Mutations in a nanobody against a clostridial copper-binding protein

The target was a four-helix bundle copper-binding protein from Clostridium.

Target sequence: MAIISTAADPYQACIYACGRCAQACYECLDACLNEQDVNPRKNCVRILIECAKMCEMSVGLMAMNAQFAKDHCKLCATICDKCAQECKMVQDEHCQKCAQECTTCAEECNKMSGM

Starting nanobody, numbered sequentially like the target: EVQLQASGGGLVQAGGSLRLSCAASGRTDSIGTVAWFRQAPGKEREFVTAIYWKTGIPSYTDSVKGRFTISRDNAKNTVYLEMNSLKPEDTAVYYCATISKDKRGYILIPERYDYWGQGTQVTVSS

A model of the two together, with the target as the first chain:
């Protein structure tokens, strides 16, 4: 449900998933940086940053009903899926939880992009 | 303390299917991840797929995603790799391996794996 507008908001599920995904990606990023051997995680760290930034922008574009929200969500879905794949490659609970959020976000962004 | 028995390899024509098995015994409660690696002649051992022992969540390298399926039979402590739409490029010796649930970090690195099964040959003819 939208925060200000109460009209039917077809984007609200995707907005929620993107907000959660962005937060999860930043939390996972911090956890990865606190690991003793960060070098094996460089690619994971890079995609976490990209995913977080894409999801934050998706929230804004959807909240504005922006002209290019659908196009942006299509790319966002691709990035969230890649992020989920990278997080699955790390045997840590925080990475596995982040992968779940990224998977959900990719699903919602795919639905949004086809609307 | 973990013993792994890989089996199910063979010769198959391109487009065919095979099912590999990796049976675990010993201290199986210590397993974090079971993975399949493969090594083609003249090449380094490469990651193919893995499954988290506790959750059953799978992961795949890009070249096999959509064609290979990894699964676990909890009752038998056995991991299966169903390989479909096989290509000559899939020809390799396939190894299963485990990493301890206490090891953190990447699961793609063969050197981090504690226990290895014997390889099973998969040959895909054109």
């Amino acid at each position: 449900m939208a925060i200000i507008s109460t009209a039917a908001d077809p984007y609200q599920a995707c907005i929620y998933a993107c907000g959660r995904c962005a937060q999860a990606c930043y939390e996972c990023l911090d956890a990865c940086l606190n690991e003793q051997d960060v070098n094996p995680r460089k690619n994971c760290v890079r995609i976490l940053i990209e995913c977080a930034k894409m999801c934050e922008m998706s929230v804004g574009l959807m909240a504005m009903n922006a002209q290019f929200a659908k196009d942006h969500c299509k790319l966002c879905a691709t990035i969230c899926d890649k992020c989920a794949q990278e997080c699955k490659m790390v045997q840590d609970e925080h990475c596995q939880k982040c992968a779940q959020e990224c998977t959900t976000c990719a699903e919602e962004c795919n639905k949004m992009s086809g609307m | 303390e973990v013993q792994l028995q890989a089996s199910g390899g063979g010769l198959v024509q391109a487009g065919g299917s095979l099912r590999l098995s990796c049976a675990a015994s010993g201290r199986t409660d210590s397993i974090g991840t079971v993975a399949w690696f493969r090594q083609a002649p003249g090449k380094e051992r490469e990651f193919v797929t893995a499954i988290y022992w506790k959750t059953g969540i799978p992961s795949y390298t890009d070249s096999v995603k959509g064609r290979f399926t990894i699964s676990r039979d909890n009752a038998k402590n056995t991991v299966y790799l169903e390989m479909n739409s096989l290509k000559p490029e899939d020809t390799a010796v396939y190894y299963c391996a485990t990493i301890s649930k206490d090891k953190r970090g990447y699961i793609l690195i063969p050197e981090r794996y504690d226990y290895w099964g014997q390889g099973t040959q998969v040959t895909v003819s054109s």

All structures were modelled, and every statement about binding is a prediction from those models, not a measurement.

The first variant, P58L with S59N in the nanobody's CDR2, was predicted to bind worse than the starting design. S59 had packed against target M89, while P58 only grazed target K88. The variant could not be placed reliably, but losing proline's rigidity may have loosened the loop.

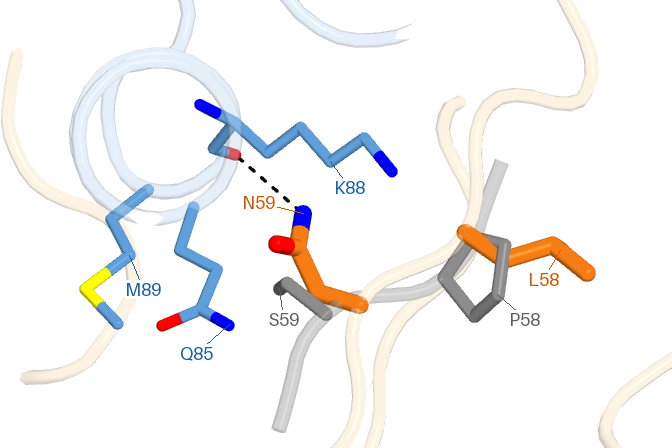
P58L and S59N near target Q85, K88 and M89, with old side chains gray, new ones orange and target residues blue. Only one of the repeated predictions is pictured each time, with dashes for its possible hydrogen bonds; the text counts only contacts that most of the models share.

Combining G32A in CDR1 with Y106L in CDR3 left predicted affinity about the same. Position 32 still just brushed target Q91. Leucine kept the tyrosine's packing on target P40 and M89 but not on R41 or V90. Gains elsewhere, including a salt bridge from nanobody K65 to target D81, may have offset this. The starting design was retained.

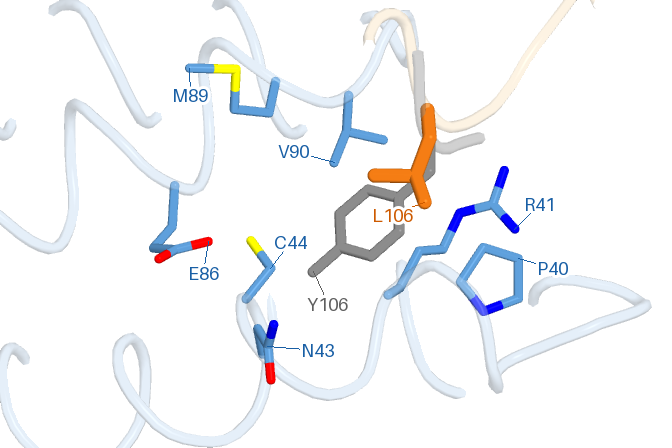
Y106L beside target P40, R41, M89 and V90.

With Y52I in CDR2 and R104K in CDR3, predicted affinity was lower. Y52 had packed against target K88, Q91 and Q96, hydrogen-bonding to Q96 and the backbone of K88 and V90. R104 had formed salt bridges with target E35 and D92. No dependable complex emerged, but lysine preserves the charge, whereas isoleucine's side chain cannot hydrogen-bond.

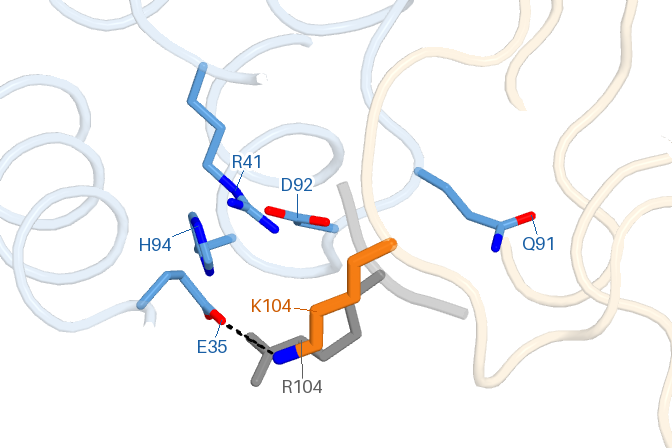
R104K beside target E35, R41 and D92.

The CDR3 pair G105A and Y106N was predicted to bind far worse. The backbone of G105 had hydrogen-bonded to target Q91 and D92. Although the new arrangement was uncertain, a methyl group could crowd this close approach, and polar asparagine seems a poor partner for target P40 and M89.

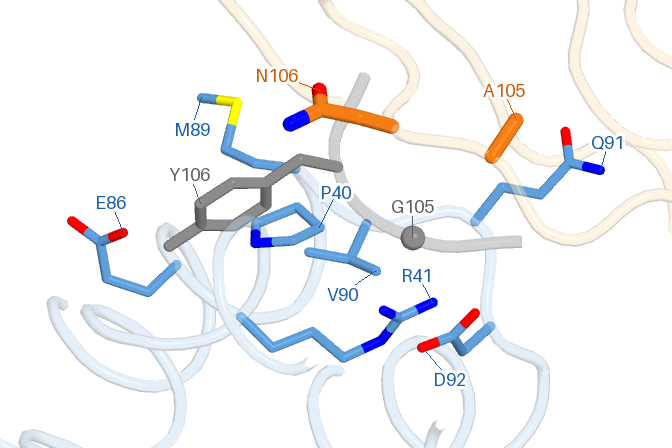
G105A and Y106N near target P40, M89, Q91 and D92.

Y52V with R104D gave much lower predicted affinity and no trustworthy structure. Valine lacks the reach and hydroxyl of Y52, while aspartate would bring a negative charge toward acidic target E35 and D92. Either could have contributed.

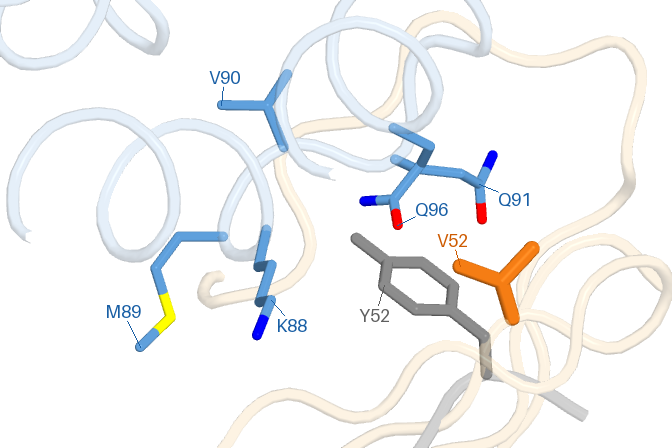
Y52V beside target K88, V90, Q91 and Q96.

Predicted affinity was also far lower for T33Y in CDR1 with G105N. Both original residues had hydrogen-bonded to target Q91. The model did not settle on a position, and larger side chains may have left too little room for that glutamine.

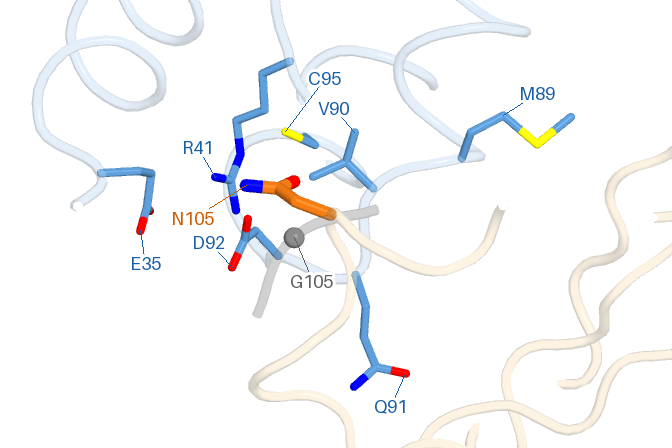
G105N laid onto the earlier design's pose, near target Q91 and D92.

A variant carrying R104P and R112A in CDR3 was predicted to bind much worse and could not be docked with confidence. R112 had no consistent target contact. Beyond removing the salt bridges, proline at 104 might have distorted the neighbouring backbone that met target Q91.

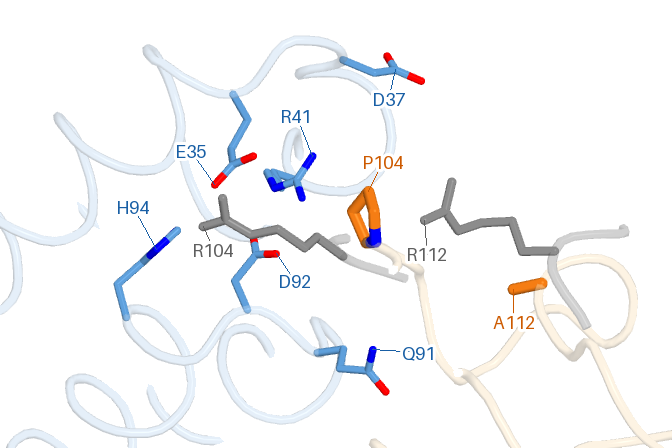
R104P and R112A with target E35, D37 and D92.

G32R with I57M in CDR2 lowered predicted affinity sharply. G32 had lain at the edge of target Q91, and I57 against target K88. With no reliable structure, these modest contacts did not explain the size of the drop.

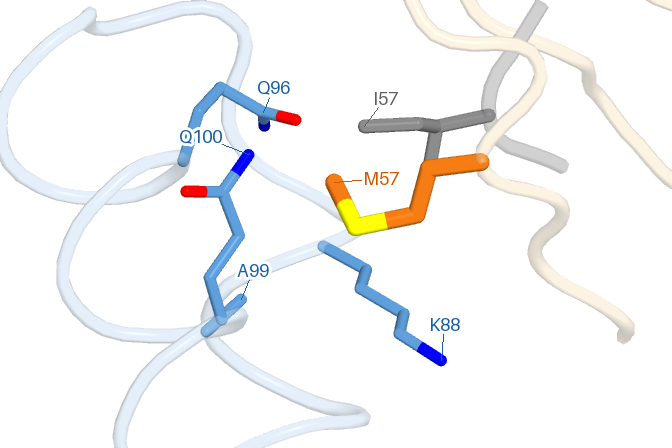
I57M near target K88, Q96 and Q100.

For I99P and G105K, both in CDR3, the prediction was far worse binding. I99 had only skimmed target Q91. The binding mode was unresolved, but proline could have bent the loop, and lysine again put bulk where glycine had approached the target closely.

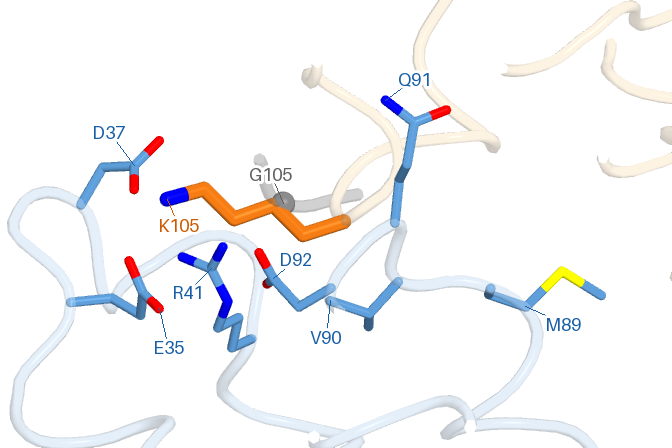
G105K laid onto the earlier design's pose, near target E35, Q91 and D92.

The CDR2 mutations Y52K and I57S made predicted affinity much lower, leaving no credible complex. They removed the ring lying on target Q91 and Q96 and shortened the side chain against target K88, whose charge might also have repelled the new lysine.

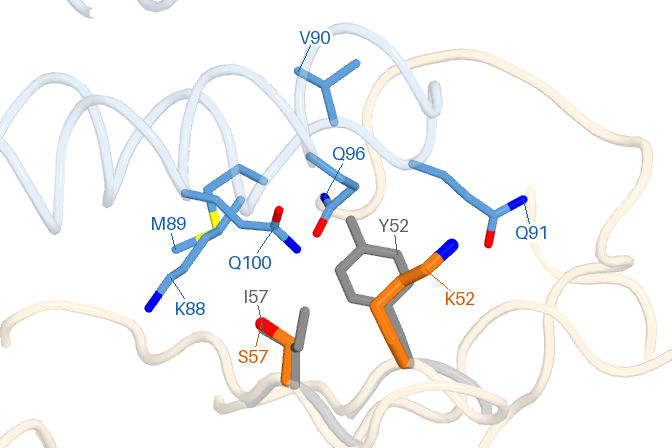
Y52K and I57S near target K88, Q91 and Q96.

S59L with R104G was predicted to bind better and became the best design so far. Serine had packed on target M89, whereas leucine also reached K88, plausibly suiting the nonpolar stretches of both. Glycine gave up the salt bridges, showing that they were dispensable here. Its flexibility may have helped nanobody Y106 form a new backbone hydrogen bond with target P40, although neither mutation was tested alone.

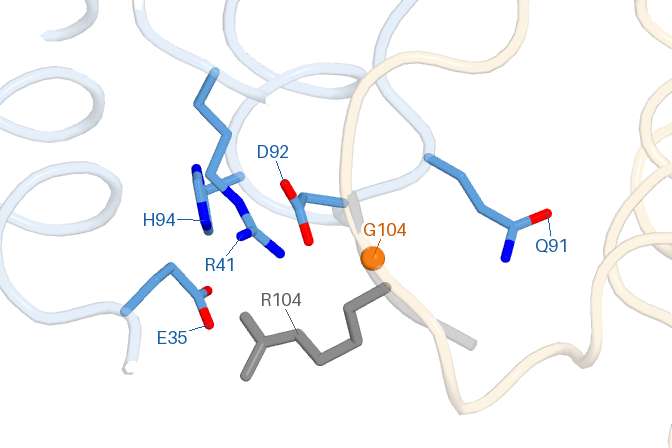
R104G beside target E35, R41 and D92.

Adding I57Q and Y106F to that design barely moved predicted affinity, and they were not kept. Position 57 lost a marginal contact with target Q96. Phenylalanine preserved the backbone bond to target P40 and the packing on M89, suggesting that the tyrosine hydroxyl mattered little.

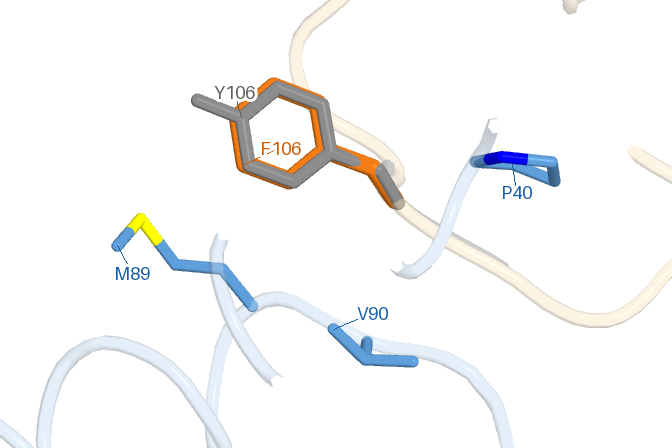
Y106F beside target P40, M89 and V90.

When Y106F was instead paired with L108G in CDR3, predicted affinity was far higher, and both were carried forward. F106 kept the tyrosine's contacts. G108 largely relinquished the leucine's packing on target M89, while nanobody framework residue F47 regained a contact with that methionine lost in the S59L/R104G design. Removing bulk may have let M89 settle better, but the contacts neither fully explained so large a gain nor assigned it to one mutation.

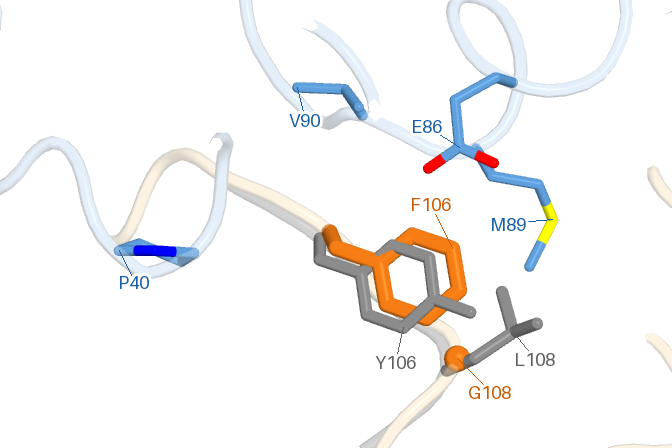
Y106F and L108G near target P40, E86 and M89.

Against this new best design so far, I57Q with I109Y in CDR3 was predicted to bind about equally well and was set aside. Neither residue at 57 engaged the target steadily. Y109 made a hydrogen bond to target N43 where isoleucine had no lasting contact, without evident benefit.

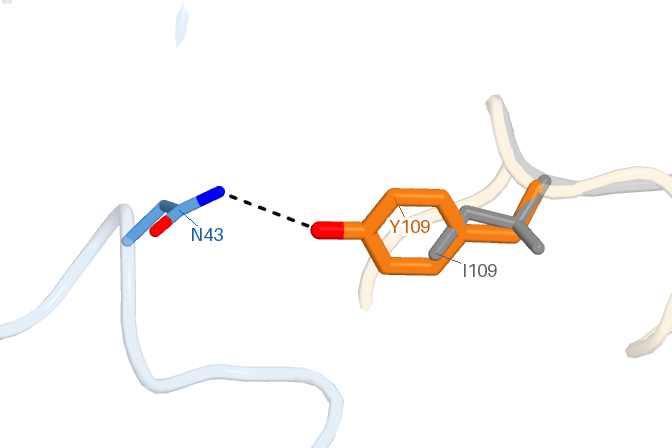
I109Y beside target N43.

S100A with I107D, both in CDR3, gave far lower predicted affinity. S100 had made a backbone hydrogen bond with target Q91, and I107 had both packed on target M89 and bonded to its backbone. No reliable structure resulted, but a charge against that methionine would probably be costly.

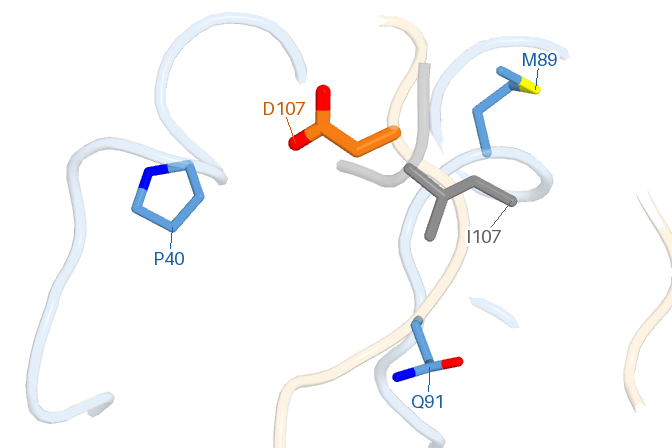
I107D laid onto the earlier design's pose, near target P40, M89 and Q91.

The best design overall carried S59L, R104G, Y106F and L108G. It had a confidently modelled interface and was predicted to bind far better than the starting nanobody.

Final sequence: EVQLQASGGGLVQAGGSLRLSCAASGRTDSIGTVAWFRQAPGKEREFVTAIYWKTGIPLYTDSVKGRFTISRDNAKNTVYLEMNSLKPEDTAVYYCATISKDKGGFIGIPERYDYWGQGTQVTVSS

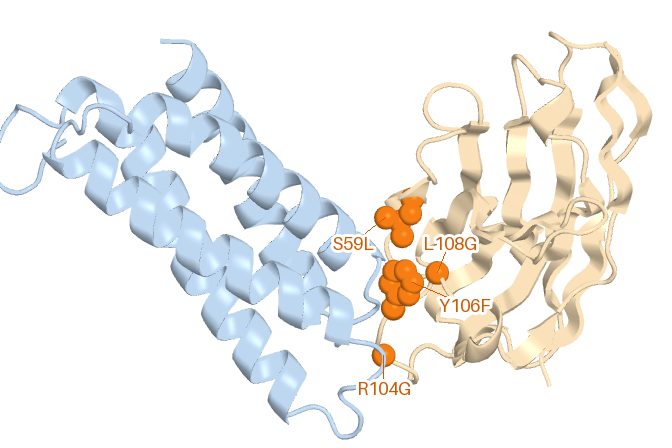
The final complex, with the target pale blue, the nanobody pale orange and side chains differing from the start as orange spheres.

The predictions favored a binder built around target M89 and the adjoining loop residue Q91. M89 suited nonpolar partners, supplied by nanobody F47, L59, F106 and I107, while the backbone of F106 also bonded to target P40. Q91 suited hydrogen bonds, largely involving backbone, from nanobody T33, S100, K103 and G105. Tyrosine appeared preferable at 52, where it combined packing with hydrogen bonds to target Q96 and the nearby backbone. Glycine served at 104 and 108, so neither the salt bridges nor maximal bulk around M89 seemed necessary. Because mutations came in pairs, individual preferences remained inferences, but the predictions argued against replacing Y52, adding a side chain at 105, or placing polar or charged residues at 106 and 107.